Scientist: The target is the glycerol-3-phosphate regulon repressor from Pseudomonadota: MKAGDAIVLDAGTTMIELARQITHLPLRVITSDLHIALFLSEFKQIEVTIIGGRIDDSSQSCIGDHGRRLLQTIWPDLAFVSCNGWDLEKGITAPTEEKAALKRDLMANARRRILLADSSKYGAWSLFNIAPLASLTDIVTDAHLPDKTREALETLSPQLIIAD

The starting minibinder is: NKKAARKFVAAYLLRILAEEAADFLENAGKQNEEEVDEYMEILQDQLEHIKEIVEKIEGGEETKEMIEAIENFLKAYEEKKKKKQ

The predicted pose of the binder on its target:
Amino acid sequence: MKAGDAIVLDAGTTMIELARQITHLPLRVITSDLHIALFLSEFKQIEVTIIGGRIDDSSQSCIGDHGRRLLQTIWPDLAFVSCNGWDLEKGITAPTEEKAALKRDLMANARRRILLADSSKYGAWSLFNIAPLASLTDIVTDAHLPDKTREALETLSPQLIIAD
Amino acid sequence: NKKAARKFVAAYLLRILAEEAADFLENAGKQNEEEVDEYMEILQDQLEHIKEIVEKIEGGEETKEMIEAIENFLKAYEEKKKKKQ
């Protein structure tokens, strides 16, 4: 991540923490998360675009077709997404069609597509597919990932990054 | 769960910083001395920021080794620069 990068931030507590750690860089940030957008708007060197639409009460983030149309017209350098479950066979998944559709579009045109996912959510899935794991460029998870699972993931194209 | 989020962020930022440094090295012959100095200052500032995150969490051996590798690179550059003066 470097000065002038255009980045897309998904909603969630991990993405809020990422936002806190990049405030010193001149960036263009696109996000659906209301807390991230408000927080970053205070920093002069960060240009913030909020993905508008209907507010999802559970995440306090915007969902729906208006935000997806914006995402279809941009080419971000980096997209950071979270998920409700991730699995070798089922990919990354979400509990609602609207969340899955938005997260898919958050990544679709990005040069790097980074999943930040807790190992405890591996092998879990929700009803709606976001993307296959192989469509990602990077997967960041923790050191509690079982060795067998780590070995299987290391055969895929994405870089596996273990947060230790 | 703030500690776990910080670990994920630190691991990613550190990996990307190392990749950017390696890419810069491959292209260093195309840069003037002022551009190299500006990049090295940015790299140093970003590394110090990541170290502050890691200091507040129990970082693992791989994280500490990668930080040390980048620090050694920065130190070698500063020593080279002083010899030219």

Where do they meet?

Colleague: Binder helix 1 lies across the target's helical Thr14, Glu17, Leu18 and Gln21 and strand residues including Phe80, Ile114 and Val140. Helix 2 reaches target His24, and the start of helix 3 meets target Asp164. All structures and binding effects here are computed, with an interface score standing in for experiment.

Scientist: Each trial mutates the best binder so far, the template. What about p.Arg15Leu, p.Ile16Val, p.Gln46Glu and p.Gly60Ala?

Colleague: That scores below the template. In helix 1, Leu15 cannot keep arginine's hydrogen bond to target Gln159, and the shorter Val16 only grazes target Met1. Loop residue 60 loses its backbone bond to target Asp164. Glu46 gains a bond to target His24, apparently insufficient compensation.

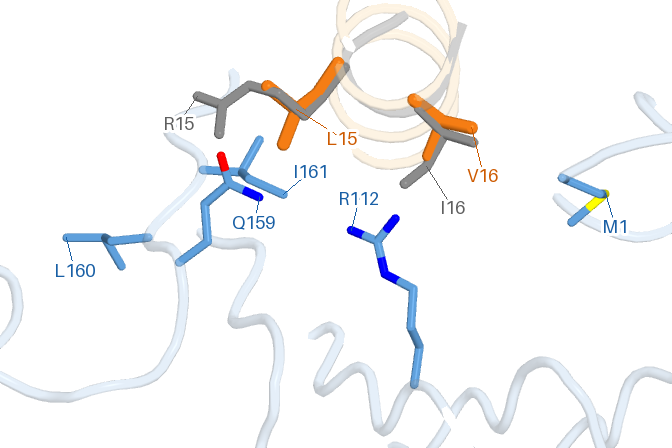
p.Arg15Leu and p.Ile16Val near target Met1, Gln159 and Ile161, with old side chains gray, new ones orange and target residues blue. Only one of the repeated predictions is pictured each time, with dashes for its possible hydrogen bonds; a bond that most other predictions lack is treated as absent in the text.

Scientist: And p.Val9Arg with p.Gln46Met?

Colleague: Far inferior by the score, with no reliable binding arrangement. Val9 nestles against target Glu17, Leu18 and Gln21, where a long, charged arginine may not fit, though Met46 could also contribute.

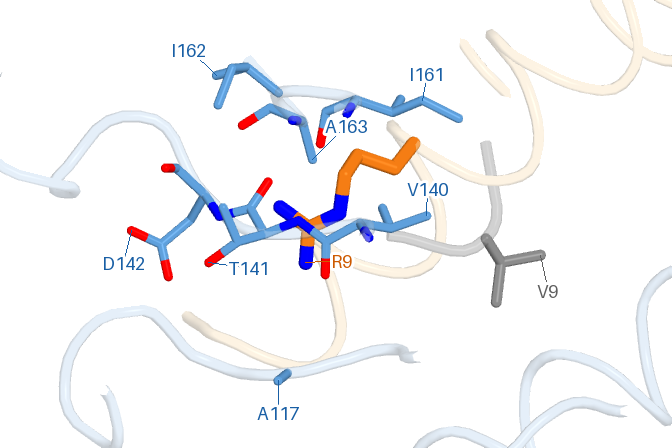
p.Val9Arg overlaid on the earlier pose, with target Val140, Ile161 and Ala163.

Scientist: What about p.Leu13Glu, p.His49Leu, p.Ile53Met and p.Glu58Leu?

Colleague: They are predicted to be strongly deleterious, and the placement is uncertain. Leucine cannot reproduce His49's hydrogen bonds from helix 2 to target Gln21, and Glu13 would bring charge near target Leu18 and Ile22. No single cause is isolated.

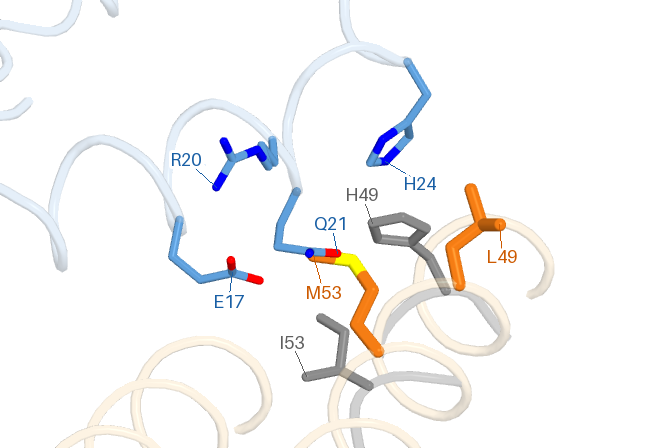
p.His49Leu and p.Ile53Met overlaid on the earlier pose, near target Gln21 and His24.

Scientist: Next, p.Lys2His, p.His49Tyr, p.Glu62Ile and p.Thr63Tyr?

Colleague: This scores far below the template, without a dependable pose. Bulky tyrosines replace residues that hydrogen-bond to target Gln21 and Asp164, so crowding is conceivable.

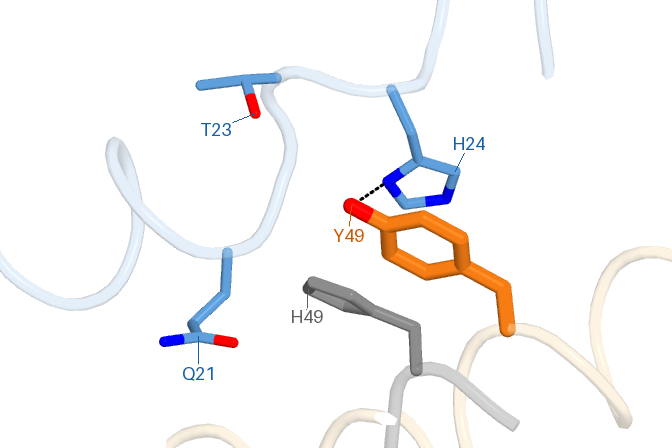
p.His49Tyr near target Gln21, Thr23 and His24.

Scientist: How do p.Lys2Arg, p.Phe8Ala, p.Glu19Lys and p.Glu20Ser fare?

Colleague: They are computed to be unfavorable, and their docking is unresolved. Alanine would leave space where Phe8 lies against target Ala117, Val140 and Thr141. Lys19 would put positive charge beside target Arg112, glutamate's salt-bridge partner.

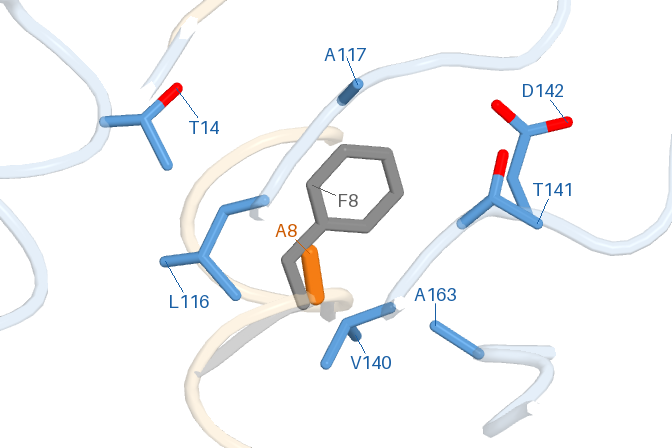
p.Phe8Ala near target Thr14, Ala117, Val140 and Thr141.

Scientist: And p.Phe8Trp, p.Tyr12Gln, p.Gln46Glu and p.Glu62Asn?

Colleague: The set is far inferior by the score, with no trustworthy pose. Tryptophan may overfill position 8, while polar Gln12 seems a poor match for target Phe80, Ile114 and Val140, which Tyr12 covers.

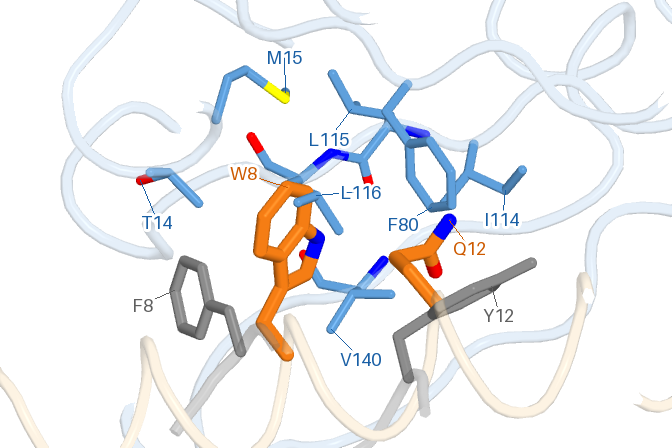
p.Phe8Trp and p.Tyr12Gln overlaid on the earlier pose, near target Phe80, Ile114 and Val140.

Scientist: What does p.Phe8Met do?

Colleague: It is predicted to be beneficial and enters the template. Methionine keeps target Ala117, Asp118, Val140 and Thr141 while giving up Thr14, Asp142 and Ala163. Its flexible chain may fit better than a rigid ring, despite touching less.

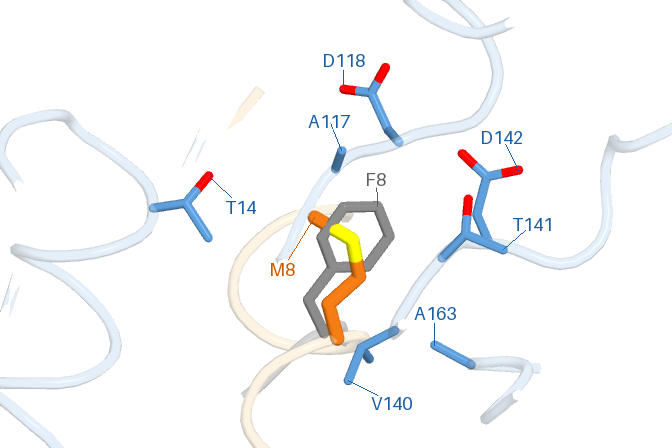
p.Phe8Met near target Ala117, Asp118, Val140 and Thr141.

Scientist: Then p.Tyr12Met with p.Arg15His?

Colleague: The pair scores above the template and is carried forward. Met12 keeps tyrosine's nonpolar partners and adds target Leu18 and Leu116. His15 rests on target Ile161 but loses the Gln159 hydrogen bond, and binder Thr63 releases target Asp164. Better hydrophobic packing plausibly outweighs those losses, though neither mutation is tried alone.

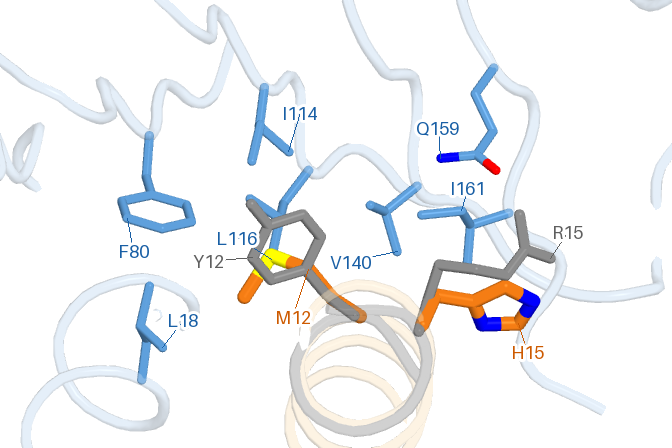
p.Tyr12Met and p.Arg15His near target Leu18, Phe80, Leu116 and Ile161.

Scientist: What about p.Glu61Val, in helix 3?

Colleague: It is predicted to be neutral, so the template stands. Residue 61 loses its backbone bond to target Asp164, while neighboring bonds rearrange, perhaps compensating.

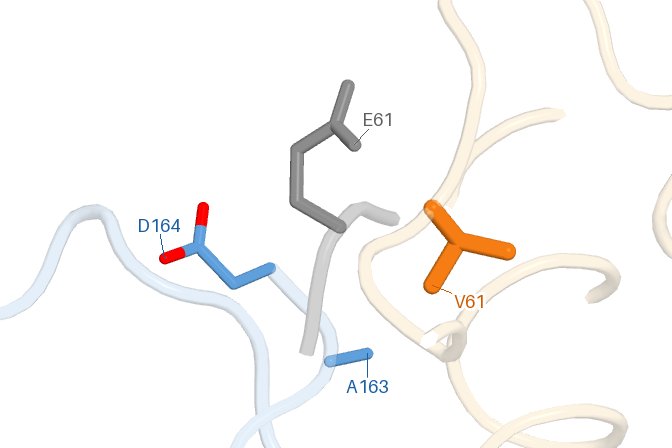
p.Glu61Val near target Ala163 and Asp164, with the old binder overlaid on the new pose.

Scientist: And p.Glu62Pro?

Colleague: That is computed to be unfavorable. Proline removes a like charge near target Asp164 and still touches it, but has no backbone NH to donate. The backbone bonds from binder residues 61 and 62 both disappear, probably explaining the decline.

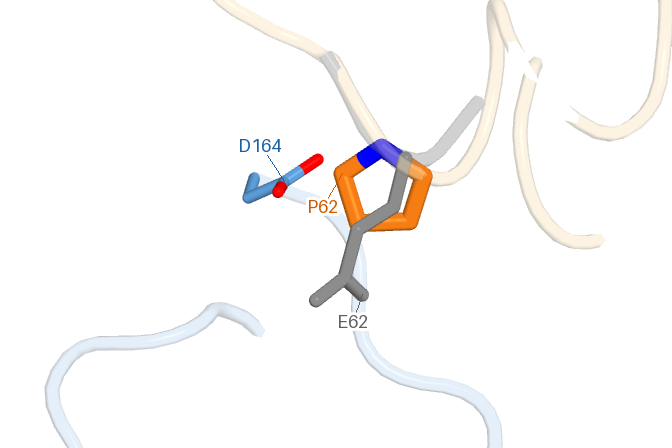
p.Glu62Pro beside target Asp164.

Scientist: How about p.Glu19Gln?

Colleague: It scores about level and is not kept. The salt bridge to target Arg112 and hydrogen bond to Gln159 go, but so does possible repulsion from target Asp138. These effects may cancel.

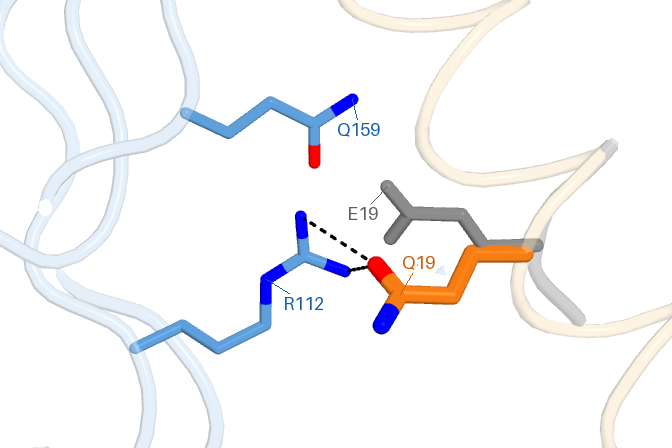
p.Glu19Gln near target Arg112 and Gln159.

Scientist: Next, p.Ala11Lys, p.Ile16Phe, p.Gln46Ser and p.Ile53Val?

Colleague: Superior by the score, this becomes the template. Ala11 touched only target Ala163; lysine adds Ile161, a hydrogen bond to Ile162's backbone and a salt bridge with Asp164. Phe16 extends beyond target Met1 to Leu78, Phe80, Arg112 and Ile114, a largely nonpolar patch suited to a ring. In helix 2, Ser46 hydrogen-bonds to target His24, and Val53 keeps target Gln21. The credit belongs to the group.

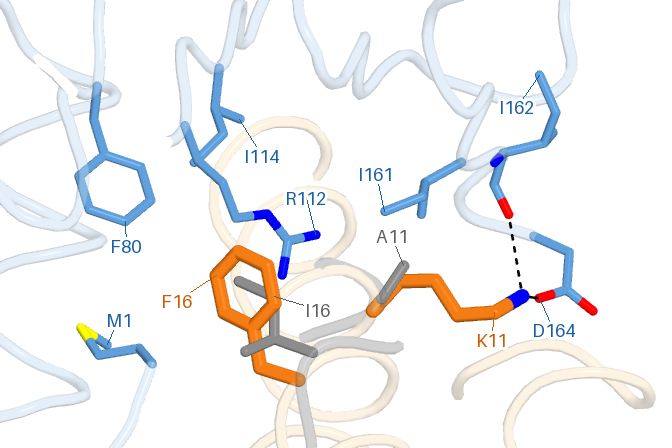
p.Ile16Phe and p.Ala11Lys near target Phe80, Ile114, Ile162 and Asp164.

Scientist: What of p.Lys2Gln, p.Ala10Gln, p.Glu19Ala and p.His49Asn?

Colleague: They are predicted to be strongly deleterious. Ala19 loses target Arg112, Asn49 scarcely reaches target His24, and binder Phe16 leaves target Met1. Since losing that salt bridge was tolerated earlier, the contacts don't clearly explain so large a drop.

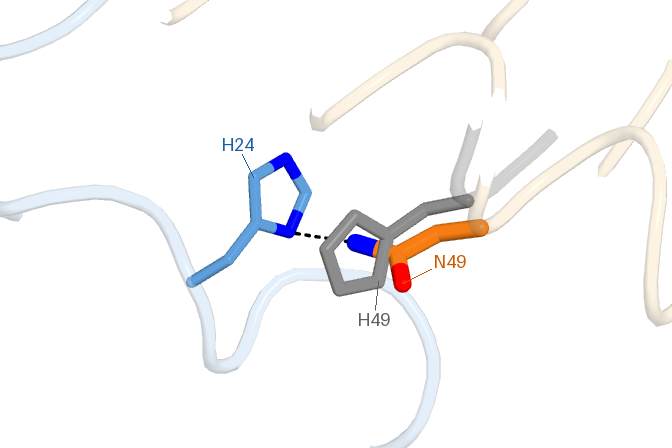
p.His49Asn beside target His24.

Scientist: And p.Arg6Ala, p.Met8Phe, p.Val9Ile and p.Lys11Arg?

Colleague: Together they score far below the template. Ala6 loses the salt bridge to target Glu17, and Phe8 misses target Ala117 and Asp118. Ile9 adds target Thr14; Arg11 keeps the salt bridge to target Asp164 but loses Ile161 and Ile162. Phenylalanine's earlier showing at position 8 suggests it contributes to the decline.

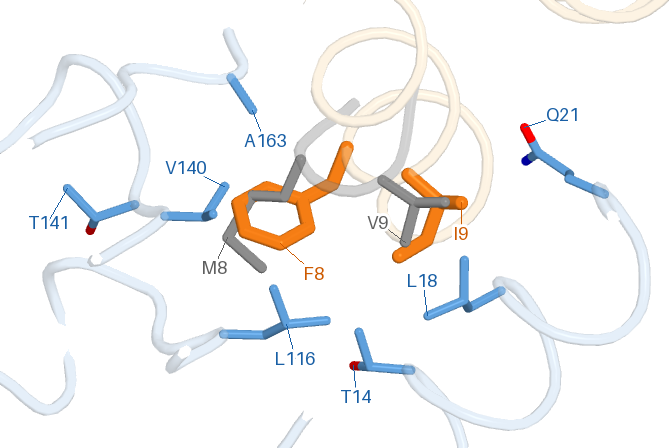
p.Met8Phe and p.Val9Ile near target Thr14, Leu18, Gln21 and Val140.

Scientist: What does p.His49Ala do?

Colleague: It is predicted to be neutral, leaving the template unchanged. Alanine gives up most of the contact with target His24, suggesting that histidine adds little here.

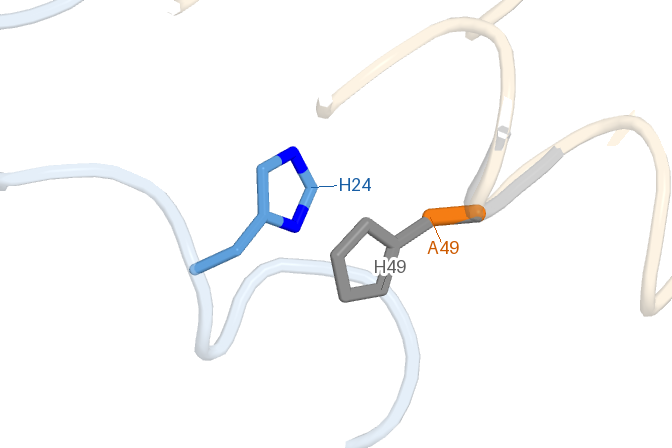
p.His49Ala beside target His24.

Scientist: And p.Glu20Gln with p.Glu62Ser?

Colleague: They score about the same as the template, which stays. Gln20 still touches target Lys2 and gains a bond to target Met1's backbone. Ser62 sheds the like charge near target Asp164 and keeps its backbone bond, consistent with the backbone mattering more there.

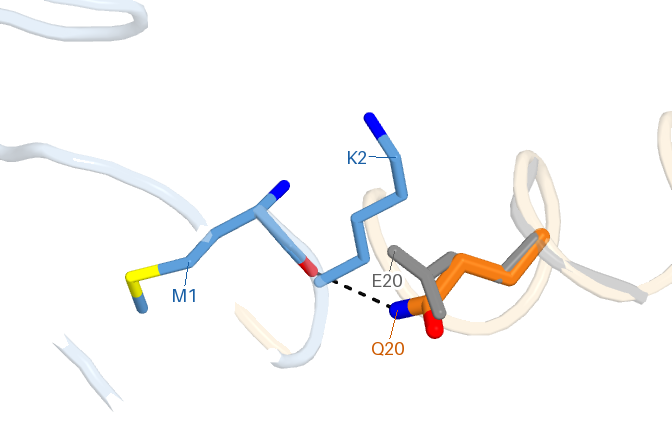
p.Glu20Gln near target Met1 and Lys2.

Scientist: Which design is best overall?

Colleague: The one carrying p.Phe8Met, p.Ala11Lys, p.Tyr12Met, p.Arg15His, p.Ile16Phe, p.Gln46Ser and p.Ile53Val. It scores far above the start, with a confidently predicted interface: NKKAARKMVAKMLLHFLAEEAADFLENAGKQNEEEVDEYMEILQDSLEHIKEVVEKIEGGEETKEMIEAIENFLKAYEEKKKKKQ

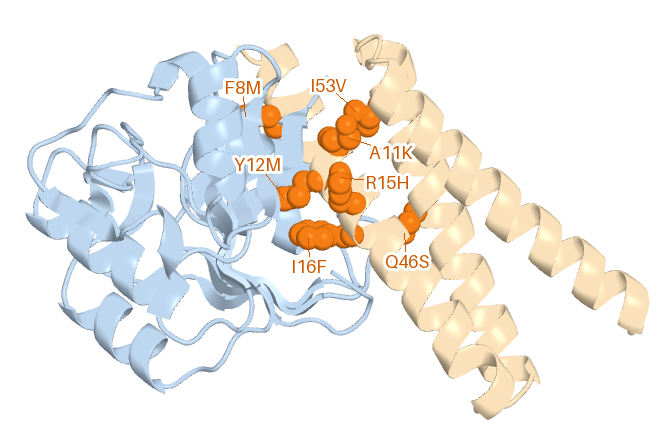
The final complex, with the target pale blue, the binder pale orange and side chains differing from the start as orange spheres.

Scientist: What does this target want from a binder?

Colleague: The predictions favor a hydrophobic face on helix 1: flexible methionines at 8 and 12 against target Val140 and its neighbors, compact Val9 by target Leu18, and aromatic Phe16 over target Phe80 and Ile114. Around it, they favor Arg6 and Lys11 pairing with target Glu17 and Asp164, and binder residues 60 to 63 offering backbone bonds to Asp164. Only Met8's advantage is shown in isolation.

The charge at binder position 19 and the histidine at 49 each seem dispensable. The predictions argue against proline at 62 and phenylalanine at 8 and, more tentatively, against alanine or tryptophan at 8 and charged or strongly polar side chains at 9, 12 and 13.